# Side-chain swaps in a minibinder against a Halobacteriovorax lysozyme inhibitor domain

An exposed β-strand edge poses two chemical problems: its backbone needs hydrogen-bond partners, and its side chains mix nonpolar surface with polar groups. Here the edge belongs to a C-type lysozyme inhibitor domain-containing protein from an unclassified Halobacteriovorax, and the binder has 65 residues. All structures and changes in binding come from computational prediction, not laboratory measurement.

Target sequence, possibly one domain of the protein: MTLLLALVSSISISAREFNCNIKMNGEEVHNTSFKVSAGESIKFADSPSLKFYLKSMKDDKFELQAYDVEKASRTYAIGKVRESGDILNYTLWTRSALIESECLLK

Starting binder: MTLEEVYDVLYIYKNIKGPENFTFVFEEEYSREEIRELIGELFRIVSERYDEERKILIYEVERKR

Predicted complex (target, then binder):
């Protein structure tokens, strides 16, 4: 019986902690803190018709995405976020709403 | 949101401290030419593209010097 326990020892990729804020028509509707590991995509906010995701990509890139369930459509912004205090932002003008999304690396 | 209201929001972004770059995304509701004019008045447009599959207009911009 061969045990491959050495393979368990590590994907030691430090998770990054974010605080993400969403405003709809100027009012804050979500303020959420969470951790994202490399390659992970986290749904950090859920509104009646919109789902918001932050995805960790290679080279310190992150994708901030809004998915509209009724329209079956996605919008997104991608940017590098490397140091505490860095911000990825994304502003969406829809037919009915202004949606401002901002994720801050803690 | 009217074009005047879009301009008001853009003007706020122009005048507050914050990121040097922004991503602005617009659904089909708006005229591409009118939106480009408003954005270009206040920011330097780095990229303008239309995503046909999603029917959205996407601007990547940075602050003017």
């Amino acid at each position: 019986m061969t045990l491959l326990l050495a393979l368990v020892s590590s994907i030691s990729i430090s998770a990054r902690e974010f605080n993400c804020n969403i405003k709809m028509n100027g009012e804050e509707v979500h303020n959420t803190s969470f951790k994202v590991s490399a390659g992970e995509s986290i749904k950090f906010a859920d509104s009646p018709s919109l789902k918001f995701y932050l995805k960790s990509m290679k080279d310190d890139k992150f994708e901030l995405q809004a998915y509209d369930v009724e329209k079956a459509s996605r919008t997104y912004a991608i940017g590098k976020v490397r140091e505490s205090g860095d911000i990825l932002n994304y502003t969406l003008w829809t037919r009915s709403a202004l949606i401002e999304s901002e994720c801050l690396l803690k | 949101m009217t074009l005047e209201e879009v301009y008001d929001v853009l003007y706020i972004y122009k005048n507050i401290k914050g990121p040097e770059n922004f991503t602005f995304v617009f659904e089909e509701e708006y005229s591409r030419e009118e939106i480009r004019e408003l954005i270009g008045e206040l920011f330097r447009i780095v990229s303008e593209r239309y995503d046909e599959e999603r029917k959205i207009l996407i601007y990547e911009v940075e602050r003017k010097r």

The binder's first strand pairs with the target through backbone hydrogen bonds from T23, V25 and E27 to the target's T91 and W93. Binder residues M1, V6, V9, L10, F24 and F26 gather around the side chain of W93. Each round makes one swap in the baseline, the best design so far.

## Round 1: V6D

V6D, in the binder's first helix, is predicted to bind far worse. The valine rests against the target's W93, whereas the aspartate variant yields no reliable complex. A carboxylate is probably costly in this nonpolar cluster, where it would be partly shut off from water.

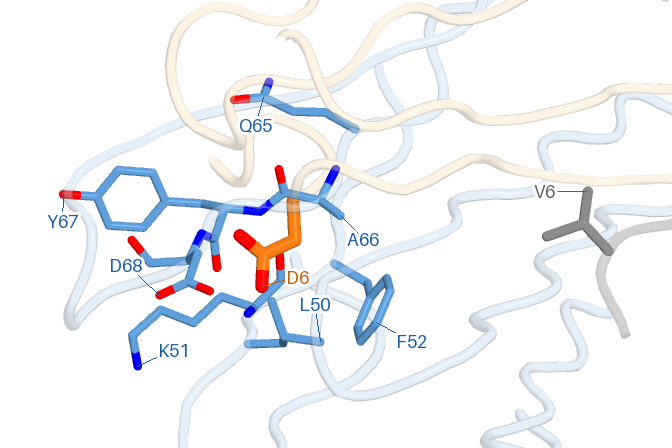
V6D overlaid on the earlier pose, with the old side chain gray, the new one orange and target residues, including F52, Y67 and D68, blue. Only one of the repeated predictions is pictured each time, with dashes for its possible hydrogen bonds; only those that persist from model to model count as bonds in the text.

## Round 2: Y30R

The predicted effect of Y30R is strongly negative. This loop tyrosine only grazes the target's W93 and T94, yet with arginine the binder cannot be placed with confidence. Such light contact does not explain the loss; the ring may help organize the binder itself.

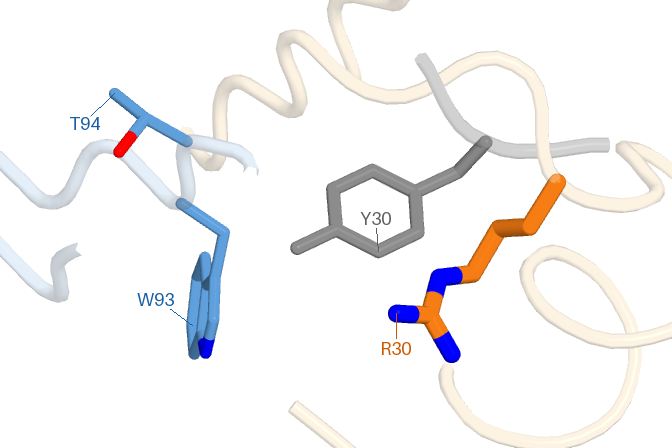
Y30R with target residues W93 and T94.

## Round 3: F24E

F24E, on the pairing strand, is computed to be unfavorable. Phenylalanine lies against the target's T91 and W93; glutamate replaces that packing with a hydrogen bond to W93. Binder Y13 gains contact with W93 but loses its hydrogen bond to T91. The new polar contact apparently does not make up for the missing ring.

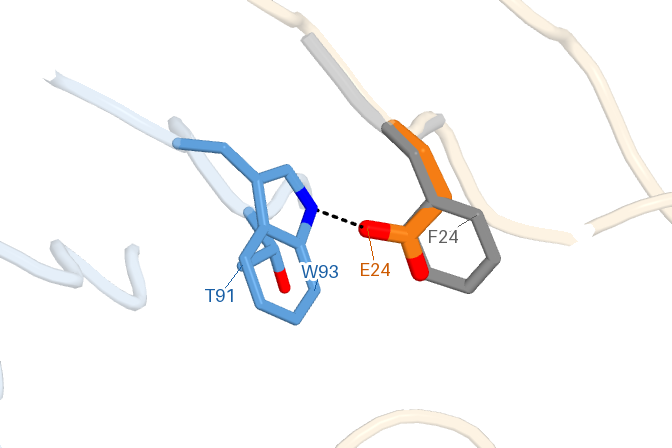
F24E with target residues T91 and W93.

## Round 4: M1K

M1K, at the binder's N-terminus, is predicted to improve binding and becomes the baseline. Methionine packs against the target's W93 and L98. Lysine lies along W93 and A97, hydrogen-bonds to N25, and forms backbone hydrogen bonds with T94 and R95. Its hydrocarbon stem and polar tip plausibly suit the border between a nonpolar patch and polar loops.

Binder Y30 also settles against W93 and T94 and hydrogen-bonds to the T94 backbone. These gains come with the loss of binder F24's contact with W93 and binder Y13's bond to T91.

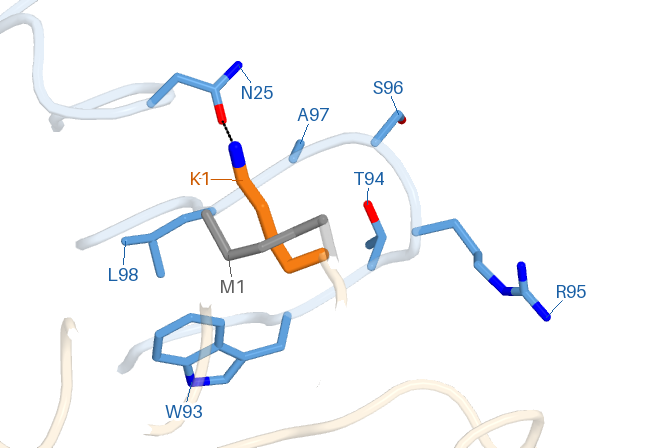
M1K with target residues N25 and W93 through L98.

## Round 5: N21S

N21S leaves predicted binding about the same, and the baseline stands. Either residue, at the start of the pairing strand, makes a backbone hydrogen bond with the target's N89. A main-chain contact can survive a change of side chain, which probably explains the tolerance.

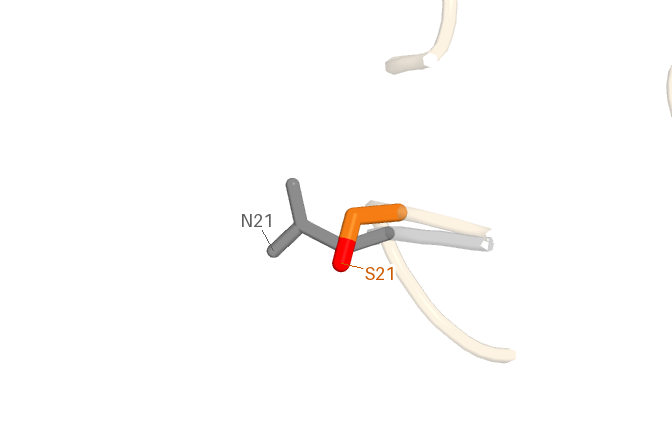
N21S, with no target residue near enough to be drawn.

## Round 6: E27D

E27D is computed to be neutral and is not adopted. Shortening this strand residue removes its salt bridge with the target's K71 but preserves backbone pairing with W93 and packing against T94. The salt bridge seems to add little, as is common for ion pairs exposed to water.

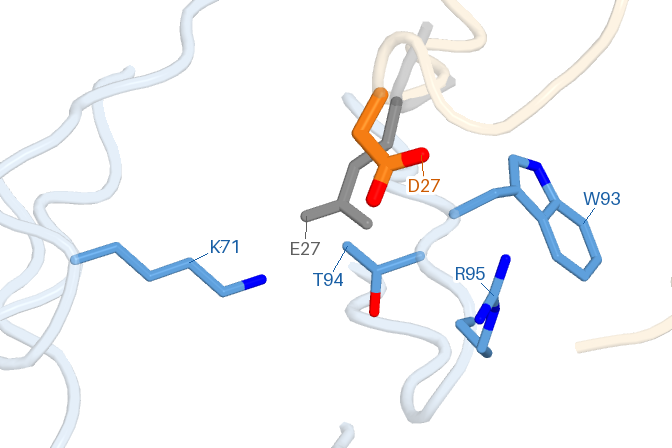
E27D with target residues K71, W93, T94 and R95.

## Round 7: F24V

F24V scores far below the baseline. The phenylalanine now packs only against the target's T91, yet valine leaves the complex without a dependable pose. Valine is nonpolar and favors strands, so those properties alone appear insufficient. The larger ring may also brace the binder's strand against its helix.

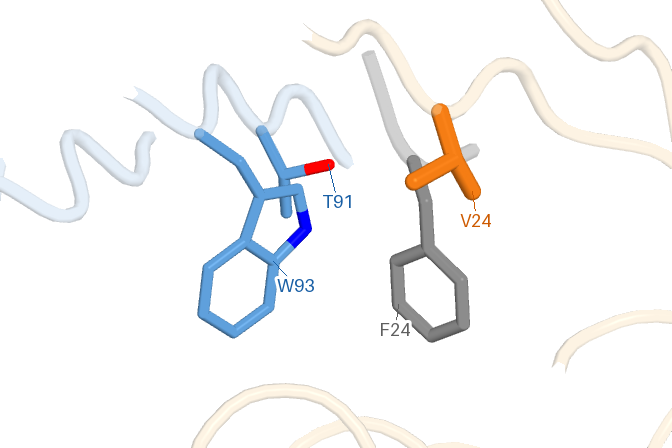
F24V with target residues T91 and W93.

## Round 8: L10Y

L10Y is predicted to impair binding severely. Leucine sits in the first helix against the target's W93, and no trustworthy arrangement emerges with tyrosine. The longer, rigid side chain and its hydroxyl probably do not fit the space around the tryptophan.

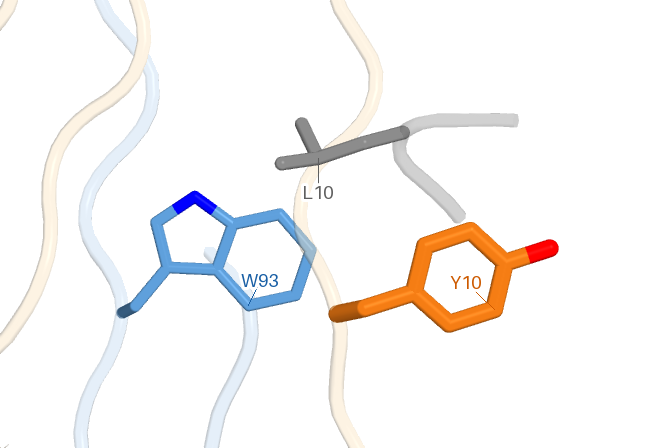
L10Y overlaid on the earlier pose, with target residue W93.

## Round 9: V6M

V6M is computed to be highly unfavorable. Methionine still packs against the target's W93, as valine does, and binder Y13 gains packing against E100, so the contacts do not explain the drop. Taken with V6D, it suggests that the position needs valine's compact shape as well as its nonpolar character.

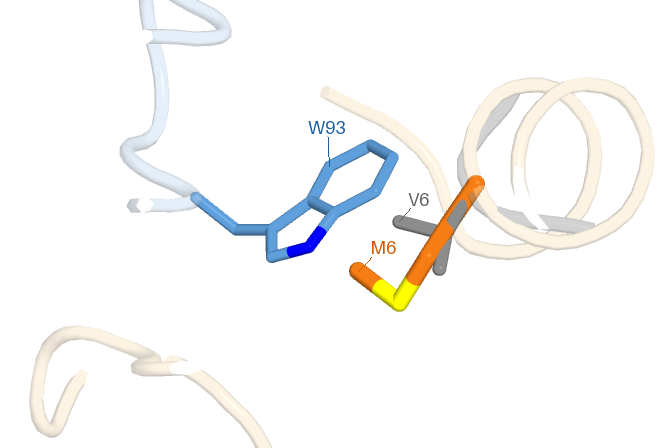
V6M with target residue W93.

## Round 10: Y30F

Y30F is predicted to bind worse. The ring still lies against the target's W93 and T94, but without the hydroxyl the hydrogen bond to the T94 backbone is gone. Binder E29 also loses a salt bridge with the target's R95, and binder R49 loses packing on Y76. Given the arginine result as well, both ring and hydroxyl seem useful here.

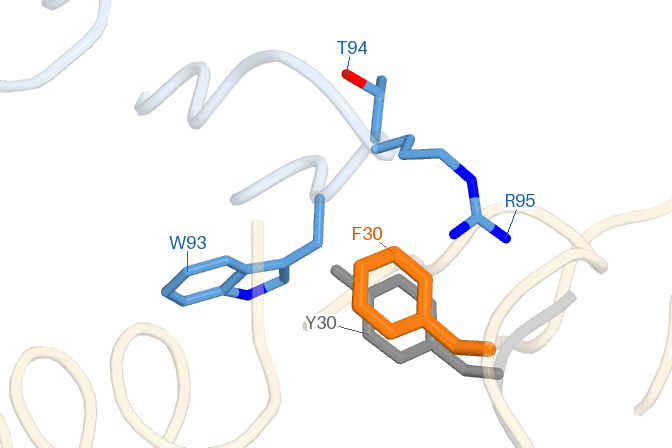
Y30F with target residues W93, T94 and R95.

## Round 11: F26I

For F26I, the predicted effect is large and negative. Phenylalanine extends from the pairing strand to press against the target's W93, which isoleucine hardly reaches. Binder F24 regains contact with W93 and binder Y13 recovers its bond to T91, but these do not rescue the design. The likely cause is a gap left beside the tryptophan.

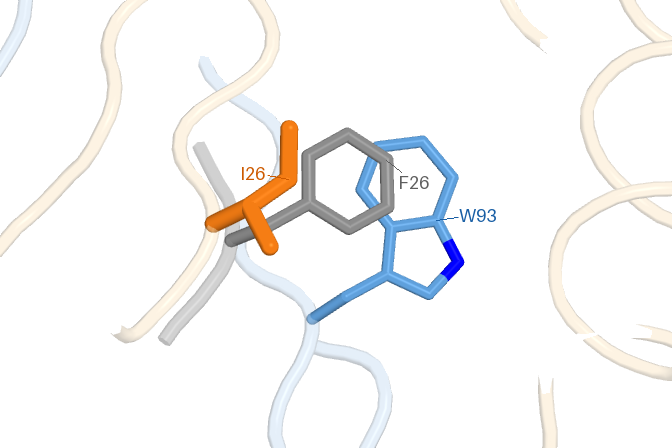
F26I with target residue W93.

## Round 12: F24S

F24S is predicted to bind much worse. Serine trades phenylalanine's packing on the target's T91 for hydrogen bonds to T91 and W93. Binder N21 and T23 lose their backbone hydrogen bonds with the target's N89, and binder E29 loses its salt bridge with R95. Charged, small nonpolar and small polar replacements all do worse here, which points to a need for aromatic bulk.

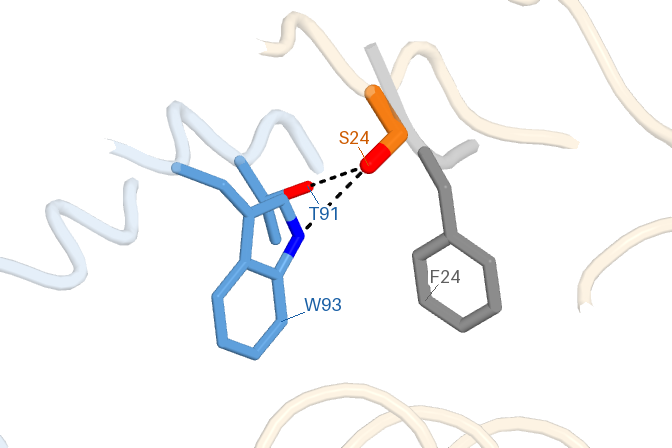
F24S with target residues T91 and W93.

## Round 13: E29F

E29F, in the loop after the pairing strand, scores below the baseline. Glutamate packs against the target's R95 and forms a salt bridge with it; phenylalanine touches T94 and R95 but cannot pair with the charge. Neighboring binder Y30 loses its packing and hydrogen bond at T94, so the cost may reflect a disturbed loop as well as the lost ion pair.

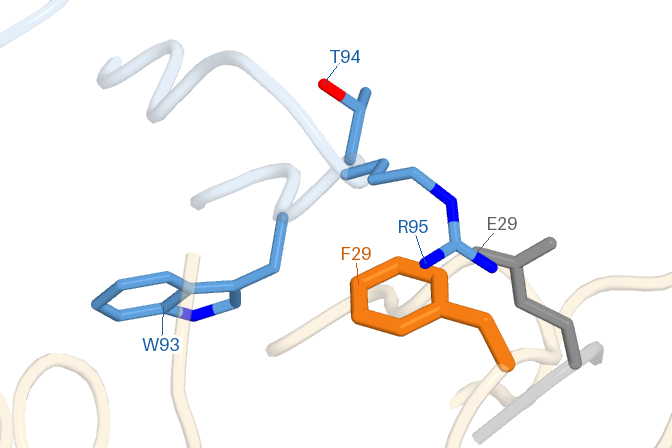
E29F with target residues W93, T94 and R95.

## Round 14: V6P

V6P is predicted to impair binding greatly. In place of valine's contact with the target's W93, there is no credible docked pose. Proline lacks the amide hydrogen used in helical hydrogen bonding and may distort the first helix. Like aspartate and methionine, it seems unable to reproduce valine's fit.

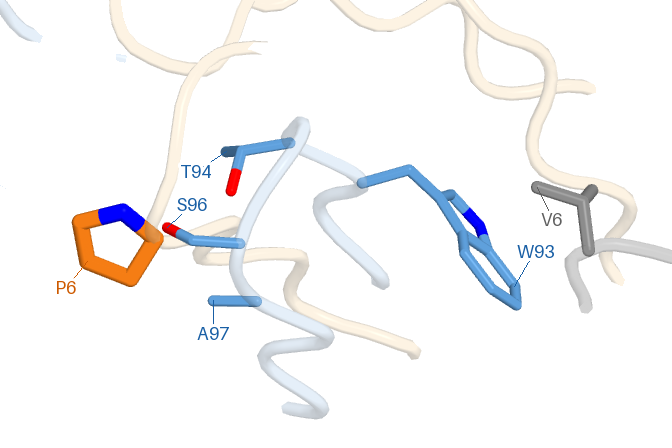
V6P overlaid on the earlier pose, with target residues W93, T94, S96 and A97.

## Round 15: R54N

R54N is computed to be strongly favorable and joins M1K in the baseline. The arginine, in a binder loop, packs against the target's Y76. Asparagine instead lies against S73 and R74 and hydrogen-bonds to the R74 backbone. Elsewhere, binder Y30 gains contact with the target's R95, while binder T23 loses its backbone bond to N89.

A short, neutral amide is well suited to meeting an exposed main chain. The swap may also relieve repulsion, since binder R54 lies close to the target's positively charged R74 in the starting complex.

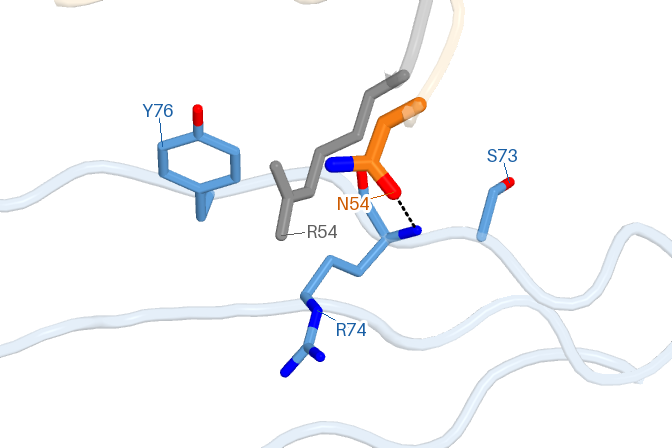
R54N with target residues S73, R74 and Y76.

## Round 16: N54A

N54A is predicted to bind worse than the new baseline. Alanine only brushes the target's R74, giving up asparagine's packing on S73 and R74 and its hydrogen bond to the R74 backbone. Binder Y30 also loses contact with R95. Because alanine is uncharged too, asparagine's advantage appears to go beyond removing a positive charge.

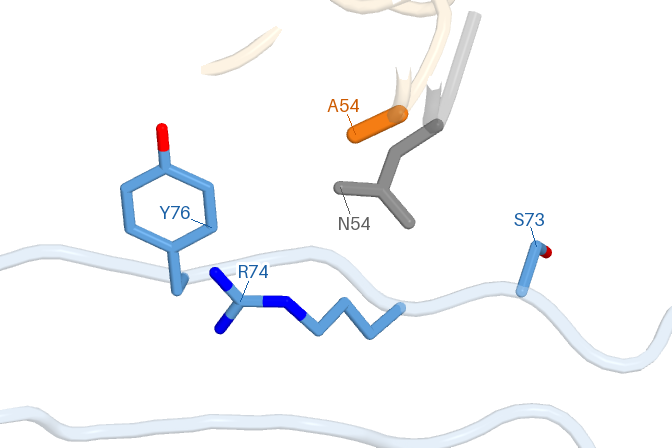
N54A with target residues S73, R74 and Y76.

## Round 17: F22L

F22L scores level with the baseline and is not carried forward. At this strand position, both side chains make only marginal contact with the target's N89. Binder Y13 regains its bond to T91 and binder P19 touches the target's I87, while binder Y30 leaves R95, with no clear net effect. This phenylalanine seems less critical than those at binder positions 24 and 26.

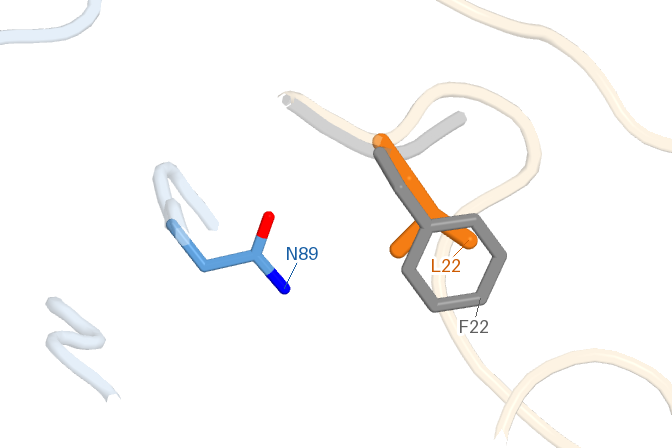
F22L with target residue N89.

## Round 18: E27D

On the baseline that now carries N54, E27D again has no clear predicted effect, and glutamate stays. The salt bridge with the target's K71 disappears, while backbone pairing with W93 and packing on T94 persist. The same result in both backgrounds supports the inference that this ion pair is dispensable.

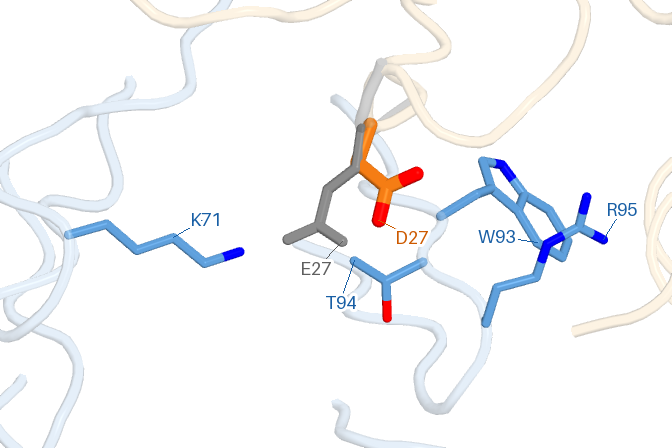
E27D with target residues K71, W93, T94 and R95.

## Round 19: N54V

N54V is predicted to bind far worse, leaving the baseline unchanged. Valine packs against the target's R74 and Y76 but loses asparagine's contact with S73 and its hydrogen bond to the R74 backbone. On the pairing strand, binder T23 and V25 lose packing on the target's Y90 and T75, respectively, although T23 regains its bond to N89. Arginine, alanine and valine all lack the bond to R74, which suggests that it matters; valine's branching may additionally strain the loop.

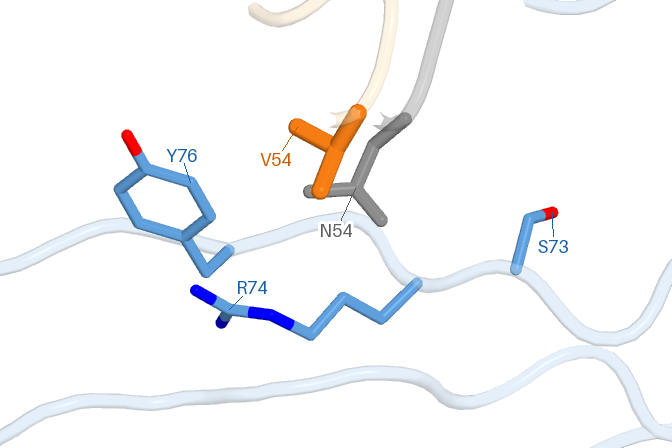
N54V with target residues S73, R74 and Y76.

## The resulting design

The best design is M1K/R54N. It is predicted to bind far better than the starting binder, and its interface is modelled with confidence.

Final binder: KTLEEVYDVLYIYKNIKGPENFTFVFEEEYSREEIRELIGELFRIVSERYDEENKILIYEVERKR

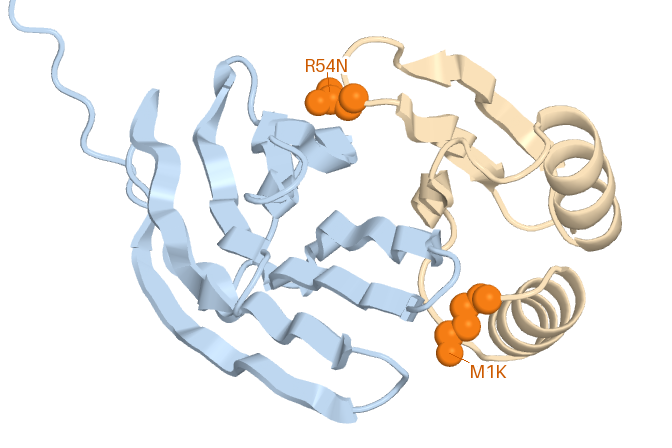
The final complex, with the target pale blue, the binder pale orange and the side chains changed by M1K/R54N as orange spheres.

## What this target wants from a binder

The predictions favor a binder that pairs a strand with the target's T91 and W93 and closely surrounds the tryptophan side chain. Binder T23, V25 and E27 supply the backbone pairing, while V6, V9, L10 and F26 supply nonpolar packing. The preferred side chains are a compact valine at 6, leucine at 10, and phenylalanine at 26 and at 24, where the role may be partly structural. Binder R49, D51, I56 and I58 contact the target's Y76, but like V9, T23 and V25, they are untested by swaps.

Around this core, the predictions favor polar groups that reach specific partners. Binder K1 meets the target's N25, Y30 bonds to the T94 backbone, and N54 bonds to the R74 backbone. Glutamate is preferred over phenylalanine at binder position 29, near the target's R95. Binder positions 21, 22 and 27 tolerate the conservative swaps tried.

The changes to avoid, by these predictions, are charge, proline or extra length at position 6, a bulkier ring at 10, and loss of the ring at 24, 26 or 30. Position 30 also does worse without its hydroxyl, and position 54 with arginine or a small nonpolar residue. A new hydrogen bond appears to help where the surrounding packing is preserved, but not where it replaces an aromatic side chain.